# A minibinder at the surface of a Trp repressor family protein

The target is a bacterial protein of the Trp operon repressor family: MQLNKLRKKEVDQLFEAVLTLETIEECYQFFDDLCTVGEIKSLAQRLEVARMLRKGYTYNQIEADTGASTATISRVKRCLHYGTDGYALALDRLEKRTEPEADNKKATSRK

The starting design is a minibinder of 63 residues: GESEIKKYLKDIIVYLAKETGGDPEFKDEVFDFEIEIVEKEPDDSDEKERLMDFVLELLDKLF

Folding the sequences together gives this model.
Amino acid sequence: MQLNKLRKKEVDQLFEAVLTLETIEECYQFFDDLCTVGEIKSLAQRLEVARMLRKGYTYNQIEADTGASTATISRVKRCLHYGTDGYALALDRLEKRTEPEADNKKATSRK
Amino acid sequence: GESEIKKYLKDIIVYLAKETGGDPEFKDEVFDFEIEIVEKEPDDSDEKERLMDFVLELLDKLF
């Protein structure tokens, strides 16, 4: 709620720009211009931390797998617990994309 | 030990709840302050995880 237009018009404009992107290649183009590589890696790391926390991984496992600090893991845990469900929204949608459902019929596609 | 750290974390949360009227708008800031305290302890990720879960429970009750 508080990130809406009462906070910053520029943030709304950023999100509208993101909503125009249609392919992963366009995302790479836009975010490569917008961010440093380190910033992109940090964002990707936080998303993976969120995914692992939702699946019940421990801090030790998440550190080993992602390289995230315990402070980062705790901040992501806060968002999962108190946030606006933004991680869950995105992660649920991503899981649906990567899980074949109706095409599981064994067209067996041996390929 | 861990129970002494929990008491310290709790005392701070209780104090800040009184100062802010338990306004949920301050949960993020209070949580971040508690992260800084937990991160000063020796590197034991299992203990840090338990301490942060304890902080979450307190914030749910007091904010």
């Amino acid at each position: 709620m508080q990130l809406n237009k009462l906070r910053k018009k520029e943030v709304d404009q950023l999100f509208e720009a993101v909503l125009t992107l249609e392919t992963i290649e366009e995302c790479y183009q836009f975010f490569d211009d917008l961010c440093t590589v380190g910033e992109i890696k940090s964002l990707a790391q936080r998303l993976e931390v969120a995914r692992m926390l939702r699946k019940g991984y421990t801090y030790n496992q998440i550190e080993a797998d992602t390289g995230a600090s315990t402070a980062t893991i705790s901040r992501v845990k806060r968002c999962l617990h108190y946030g606006t469900d933004g991680y869950a929204l995105a992660l649920d949608r991503l899981e649906k994309r990567t899980e074949p459902e109706a095409d599981n019929k064994k067209a067996t596609s041996r390929k | 030990g861990e129970s002494e750290i929990k008491k310290y974390l709790k005392d701070i949360i209780v104090y800040l709840a009184k100062e802010t009227g338990g306004d949920p708008e301050f949960k993020d800031e209070v949580f971040d302050f508690e992260i800084e305290i937990v991160e000063k302890e020796p590197d034991d990720s299992d203990e840090k995880e338990r301490l942060m879960d304890f902080v979450l429970e307190l914030l749910d009750k007091l904010f």

The site on the target has a patch around Tyr59, Asn60 and Glu63, a stretch of small side chains at Thr70, Ala71 and Ser74, and a basic and aromatic region formed by Arg75, Lys77, Arg78, His81 and Tyr82. The binder meets it with its second and third helices. All structures and binding effects here are model predictions, so experiments might show something different.

Each candidate is made from the baseline, the best design so far, and compared with it. Substitutions always belong to the binder, and the residues they contact to the target.

## The two contacting helices

The first candidate is Asp28→Glu/Glu39→Val. Asp28 forms a salt bridge with the target's Arg78, while Glu39 hydrogen-bonds to Thr70 and the backbone of Ala71. With this pair, the binder ends up binding far worse in the prediction, and no reliable bound arrangement emerges. Valine cannot make glutamate's side-chain hydrogen bonds, a plausible cause, although the longer acid at 28 may also fit poorly.

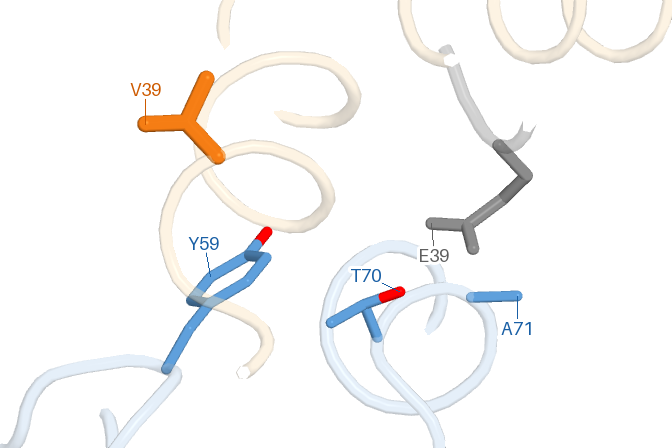
Glu39→Val laid onto the earlier pose, with the old side chain gray, the new one orange, and target Tyr59, Thr70 and Ala71 blue. These views use one predicted model apiece and draw its polar contacts as dashes; the text follows the consensus of the predictions, so the two can differ.

Glu49→Lys/Leu56→Gln alters the third helix. Glu49 lies against the target's Tyr59 and hydrogen-bonds to its backbone, and Leu56 nestles among Lys77, His81 and Tyr82. Predicted affinity for this variant goes down sharply, and its placement is uncertain. Lysine may be repelled by the target's Lys77, while glutamine puts a polar group where a nonpolar one sat.

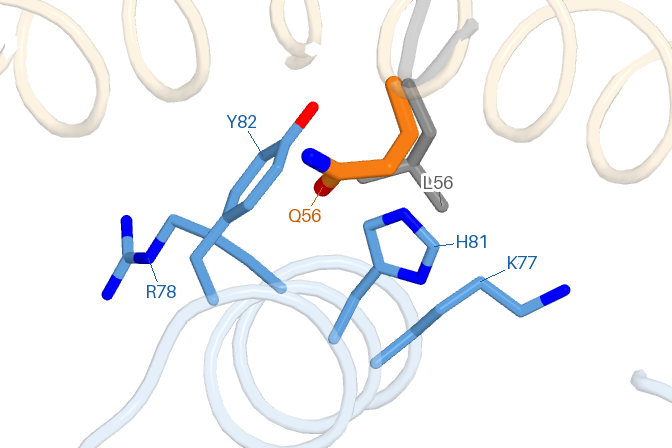
Leu56→Gln laid onto the earlier pose, beside target Lys77, Arg78, His81 and Tyr82.

Lys7→Ala/Glu34→Ala/Glu49→Gln changes two residues with no steady target contact, plus that same glutamate beside the target's Tyr59. Introduced into the binder, these substitutions give an improved predicted affinity, and all three enter the baseline.

Gln49 keeps the contacts with Tyr59 and also leans on Thr58, while the binder's Lys48 gains a hydrogen bond to Thr70. Glutamine offers glutamate's reach without its charge, so it may be easier to bury partly. The alanines could also favor the binder's helices, and their contribution cannot be separated out.

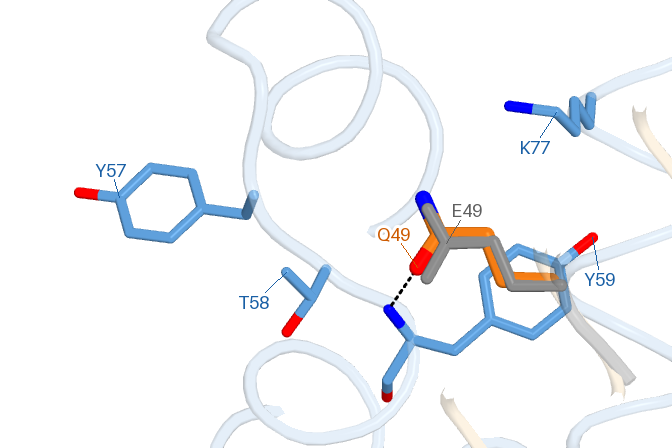
Glu49→Gln with target Tyr57, Thr58, Tyr59 and Lys77.

Next is Ile35→Asp/Gln49→Leu/Asp53→Trp. Ile35 covers the target's Ala71, Ser74 and Arg75, Gln49 bonds to the Tyr59 backbone, and Asp53 pairs with Lys77. Applied to the baseline, this set is predicted to yield a much looser binder, with no dependable docking geometry. Charging a nonpolar contact, removing a hydrogen bond and replacing a salt bridge with a bulky ring could each contribute.

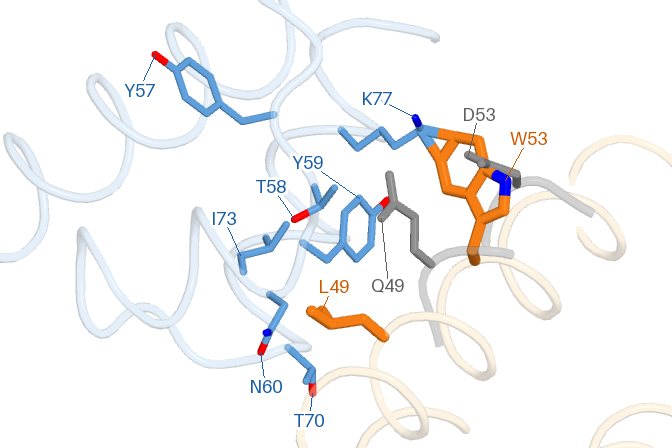
Gln49→Leu/Asp53→Trp near target Thr58, Tyr59, Ile73 and Lys77.

## Around the target's His81 and Tyr82

In Phe33→Ile/Gln49→His/Leu56→Phe, the original Phe33 has no steady partner, Gln49 meets the target's Thr58 and Tyr59, and Leu56 meets Lys77, His81 and Tyr82. The modelled binder ends up binding far worse.

His49 still touches Tyr59, but its hydrogen bond goes to Lys77. Phe56 additionally reaches Arg78, while the binder's Asp28 stops resting against that arginine and its Lys48 loses the bond to Thr70. The new rings may displace their neighbors, so an added contact need not be a net gain.

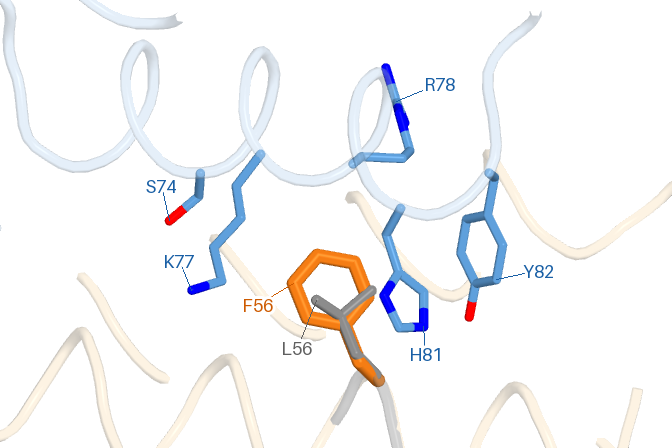
Leu56→Phe among target Ser74, Lys77, Arg78, His81 and Tyr82.

Phe31→Asp/Gln49→Phe/Leu59→Trp replaces a ring lying across the target's Ser74 and Arg78, the glutamine bonded to Tyr59, and a leucine touching Tyr82. Predicted affinity drops steeply, and the new contacts cannot be assigned with confidence. Aspartate might seem suited to a nearby arginine, but it probably cannot replace the ring's broad surface. Phenylalanine at 49 also has no side-chain group to bond to the target backbone.

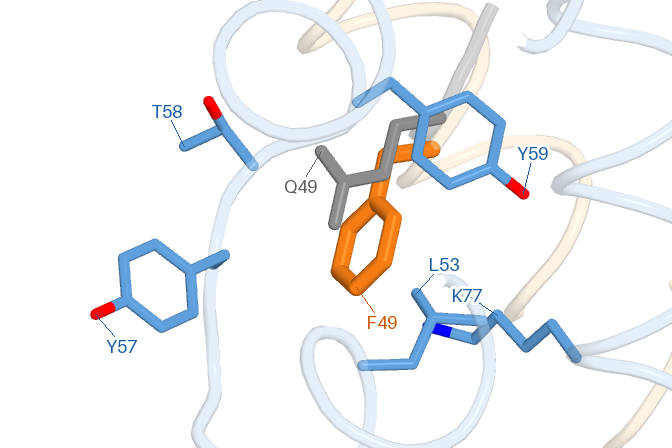
Gln49→Phe near target Tyr57, Thr58, Tyr59 and Lys77.

Leu59→Ile/Asp60→Arg lies near the binder's C terminus, where Leu59 touches the target's Tyr82 and Asp60 sits against His81, hydrogen-bonding to it. Together the substitutions give a badly compromised computed affinity. Ile59 still meets Tyr82, as the binder's Phe31 now does, but Arg60 leaves His81 and only grazes Tyr82. The charge reversal is the likelier culprit, since it brings a positive group to an already basic region.

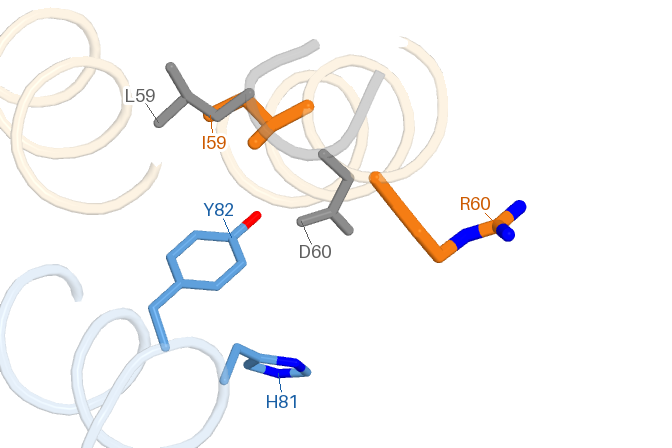
Leu59→Ile/Asp60→Arg beside target His81 and Tyr82.

Phe31→Arg/Leu56→Ile changes the ring over the target's Ser74 and Arg78 and the leucine against Lys77, His81 and Tyr82. The pair is expected to yield a far looser binder, and it finds no convincing position on the target. Arg31 would probably face a like charge in Arg78. Isoleucine, though as nonpolar as leucine, branches closer to the backbone and may fill the space differently.

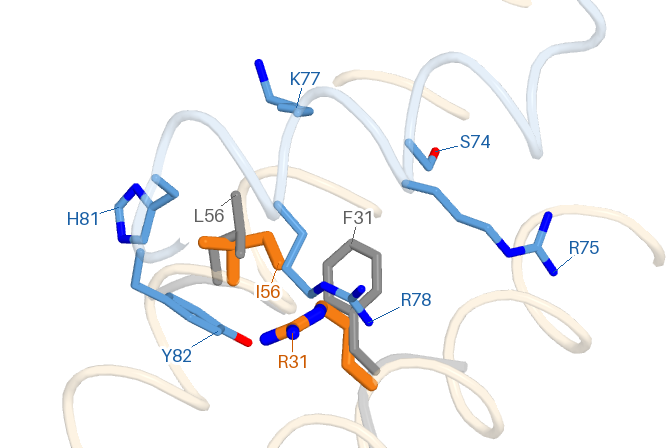
Phe31→Arg/Leu56→Ile laid onto the earlier pose, with target Ser74, Lys77, Arg78, His81 and Tyr82.

## Along the target's Ala71 to Tyr82 face

Phe33→Leu/Ile35→Leu alters one residue without a steady target contact and another that covers the target's Ala71, Ser74 and Arg75. With these two, the binder ends up binding better in the prediction, and both join the baseline.

Leu35 rests on Ser74 and Arg75 but no longer on Ala71. The binder's Asp28 gains a hydrogen bond to Tyr82 and keeps its salt bridge to Arg78, though it stops lying against that side chain. Its Glu39 loses the bond to the Ala71 backbone. These mixed changes do not clearly explain the gain; leucine's strong preference for helices may help at either position.

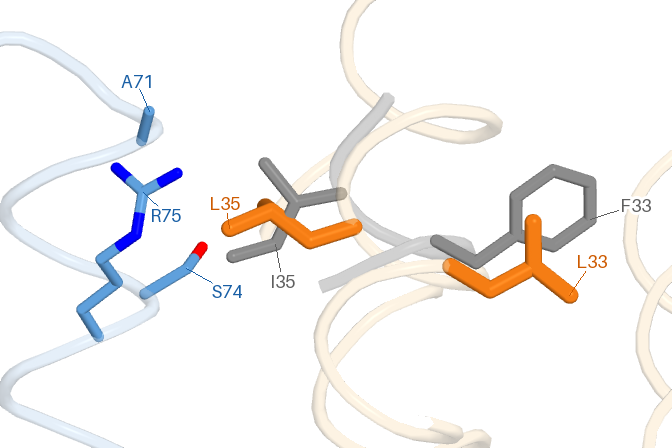
Phe33→Leu/Ile35→Leu with target Ala71, Ser74 and Arg75.

Leu35→Trp/Leu56→Trp/Leu59→Ile follows. In this baseline, Leu35 meets the target's Ser74 and Arg75, Leu56 contacts Lys77, Arg78, His81 and Tyr82, and Leu59 just brushes Tyr82. Predicted affinity falls a long way, leaving no trustworthy model of the complex. Two tryptophans may simply be too large to let the helices sit against the target.

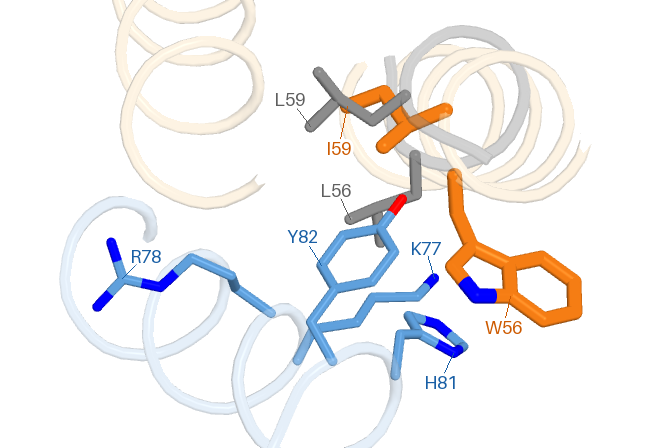
Leu56→Trp/Leu59→Ile beside target Lys77, Arg78, His81 and Tyr82.

## The ends of the site: target Glu63, Thr70 and Tyr82

In Lys27→Leu/Ser45→Glu, the original lysine lies against the target's Tyr82 and the serine hydrogen-bonds to Glu63. Introducing the pair severely compromises modelled affinity. Leu27 keeps the Tyr82 contact. Glu45 touches Asn60 and bonds to Thr70, but sits close to the negative Glu63, and the binder's Glu39 and Lys48 both lose their bonds to Thr70. Repulsion and this rearrangement probably outweigh the gains elsewhere, including a salt bridge from the binder's Asp32 to Arg75.

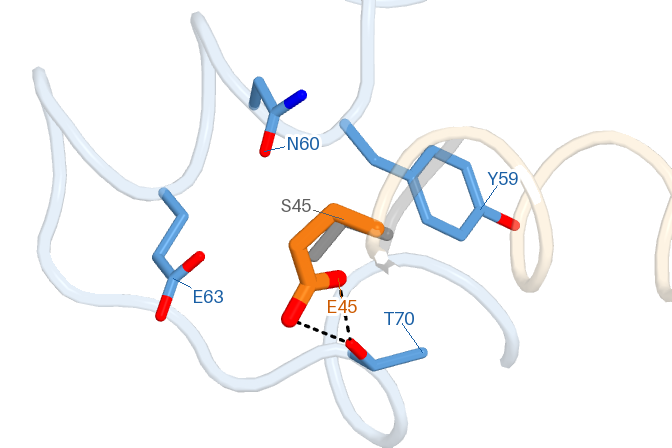
Ser45→Glu among target Tyr59, Asn60, Glu63 and Thr70.

Lys27→Val/Glu39→Tyr/Met52→Thr changes the lysine at the target's Tyr82, the glutamate bonded to Thr70 and touching Ala71, and a methionine over Ser74. It yields a much weaker predicted binder whose orientation is unresolved. Tyrosine may be too bulky beside Thr70, while the short, branched valine and threonine have less reach and suit helices less well.

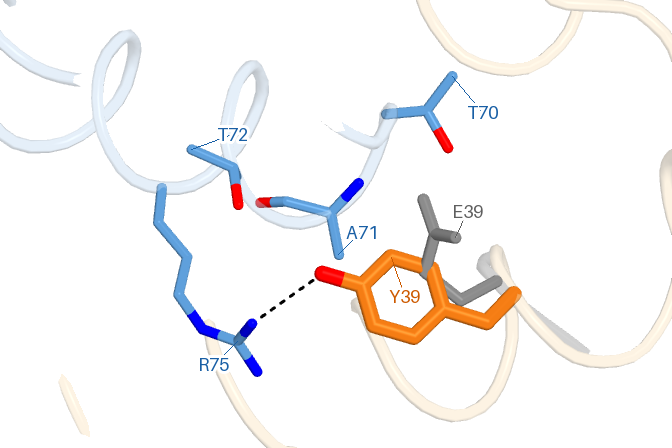
Glu39→Tyr near target Thr70, Ala71, Thr72 and Arg75.

## The target's basic helix and the Asn60 patch

Next comes Asp28→Gly/Leu56→Met/Leu59→Met. Asp28 links the target's Arg78 and Tyr82, Leu56 sits among Lys77, Arg78, His81 and Tyr82, and Leu59 skims Tyr82. The binder ends up with far worse predicted binding.

Gly28 offers Arg78 a backbone hydrogen bond in place of the salt bridge, Met56 no longer reaches Arg78, and Met59 settles against Tyr82. The binder's Met52 also leaves Ser74, and its Asp60 leaves His81. New contacts from binder Phe31 and Asp32 apparently cannot compensate, and glycine may loosen the helix too.

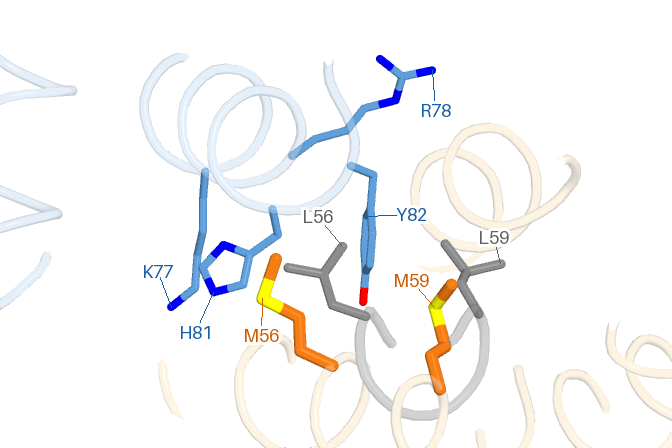
Leu56→Met/Leu59→Met with target Lys77, Arg78, His81 and Tyr82.

Lys27→Glu/Leu56→Ala/Asp60→Phe acts around the target's His81 and Tyr82: Lys27 touches the tyrosine, Asp60 bonds to the histidine, and Leu56 contacts both. Predicted affinity goes down markedly, with no well-defined complex. Alanine probably leaves a gap where leucine sat, and phenylalanine cannot supply the aspartate's hydrogen bond.

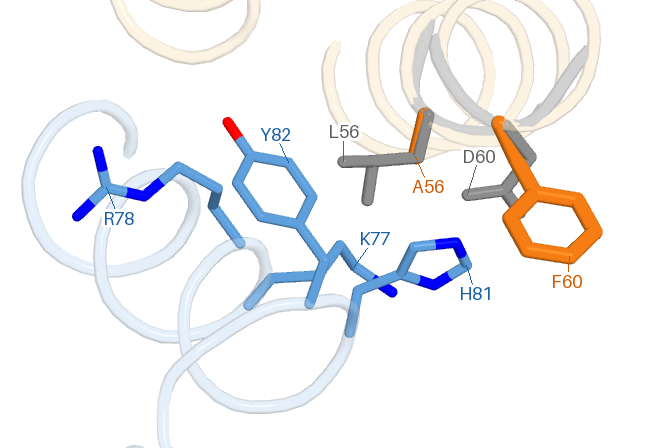
Leu56→Ala/Asp60→Phe laid onto the earlier pose, beside target Lys77, Arg78, His81 and Tyr82.

Lys27→Leu/Leu35→Tyr/Asp46→Gln replaces the lysine on the target's Tyr82, the leucine on Ser74 and Arg75, and an aspartate hydrogen-bonded to Asn60. These substitutions give a heavily compromised computed affinity.

The new contacts look attractive. Leu27 stays on Tyr82, Tyr35 bonds to Arg75 and the Ala71 backbone, and Gln46 bonds to both the side chain and backbone of Asn60. However, the binder's Asp28 loses its bond to Tyr82, which its Asp60 now engages, and its Phe31 leaves Ser74. Tyrosine may push the second helix out of place, but the contacts alone do not explain so large a decline.

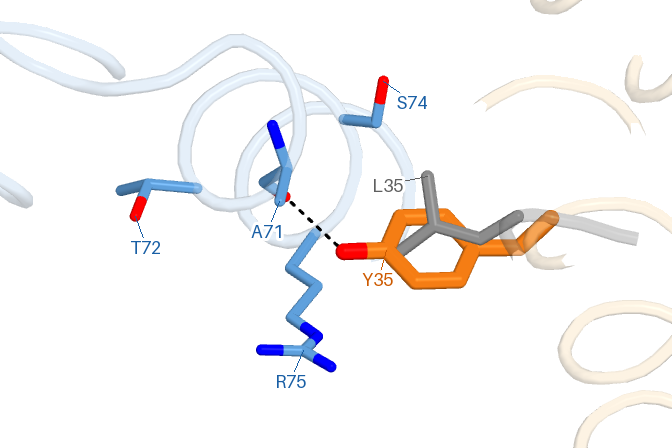
Leu35→Tyr against target Ala71, Thr72, Ser74 and Arg75.

Gln49→Phe/Leu56→Phe/Leu59→Pro runs along the third helix, changing the glutamine at the target's Thr58 and Tyr59, the leucine among Lys77, Arg78, His81 and Tyr82, and the leucine grazing Tyr82. It is predicted to yield a far looser binder that cannot be placed reliably. Proline lacks the backbone NH that a helix uses for hydrogen bonding and may distort this one, while both phenylalanines demand extra room.

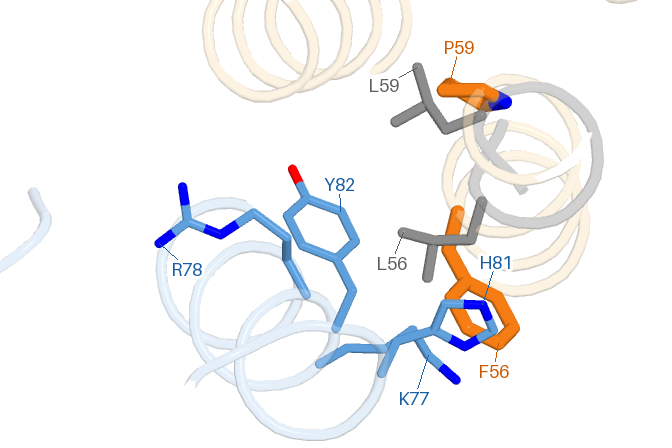
Leu56→Phe/Leu59→Pro laid onto the earlier pose, with target Lys77, Arg78, His81 and Tyr82.

In Phe31→Ser/Ser45→Gly/Asp53→Asn, the original Phe31 covers the target's Ser74 and Arg78, Ser45 bonds to Glu63, and Asp53 forms a salt bridge with Lys77. The modelled binder ends up binding much worse. Ser31 hydrogen-bonds to Arg78 and Tyr82, Gly45 makes only glancing contacts, and Asn53 holds Lys77 through a hydrogen bond alone. The binder's Asp28 also loses its salt bridge to Arg78. The new hydrogen bonds seem a poor exchange for an aromatic surface and paired charges.

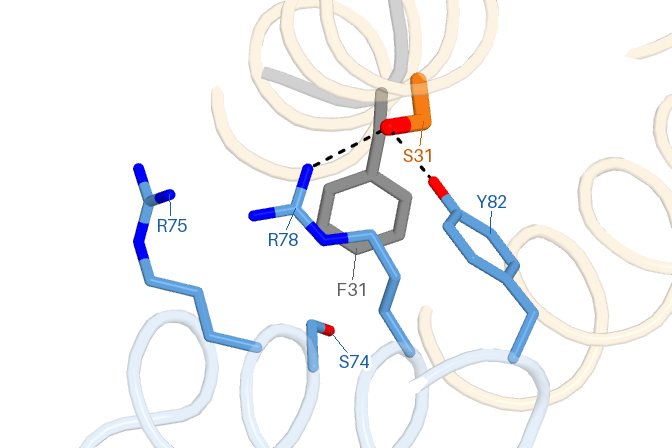
Phe31→Ser near target Ser74, Arg75, Arg78 and Tyr82.

## The whole interface

The best design carries Lys7→Ala/Phe33→Leu/Glu34→Ala/Ile35→Leu/Glu49→Gln. It is predicted to bind far better than the start, and its interface is modelled with confidence.

Its sequence is: GESEIKAYLKDIIVYLAKETGGDPEFKDEVFDLALEIVEKEPDDSDEKQRLMDFVLELLDKLF

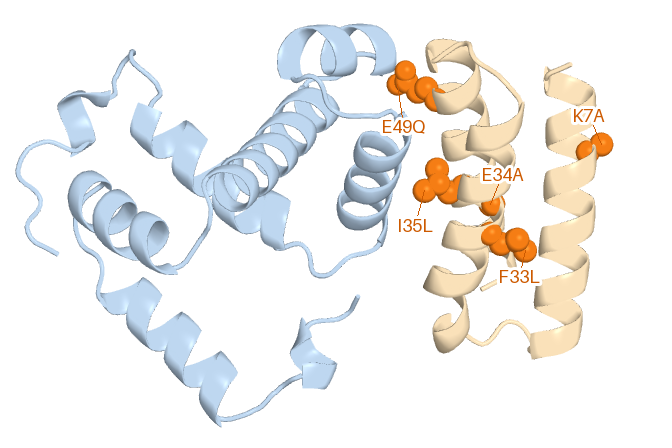
The whole final complex, with the target pale blue, the binder pale orange, and side chains that differ from the start as orange spheres.

The predictions favor a nonpolar center of well-matched size: binder Phe31 over the target's Ser74 and Arg78, Leu35 on Ser74 and Arg75, Met52 on Ser74, and Leu56 among Lys77, Arg78, His81 and Tyr82. Every candidate that replaces Leu56 fares far worse, although substitutions always come in groups, so any lesson about a single position is an inference.

Around that center, they favor acids at binder positions 28, 53 and 60, facing the target's Arg78, Lys77 and His81 respectively, with binder Lys27 lying against Tyr82. The other end of the site appears to want hydrogen bonds: from binder Glu39 and Lys48 to Thr70, a small Ser45 to Glu63, Asp46 to Asn60, and a neutral Gln49 to the Tyr59 backbone.

The predictions argue against charges in the nonpolar center, large rings at binder positions 35, 49 and 56, an acid beside the target's Glu63, added positive charge facing its basic helix, and glycine or proline in the contacting helices. What they favor is modest adjustment at the interface that preserves both its close fit and its polar partnerships.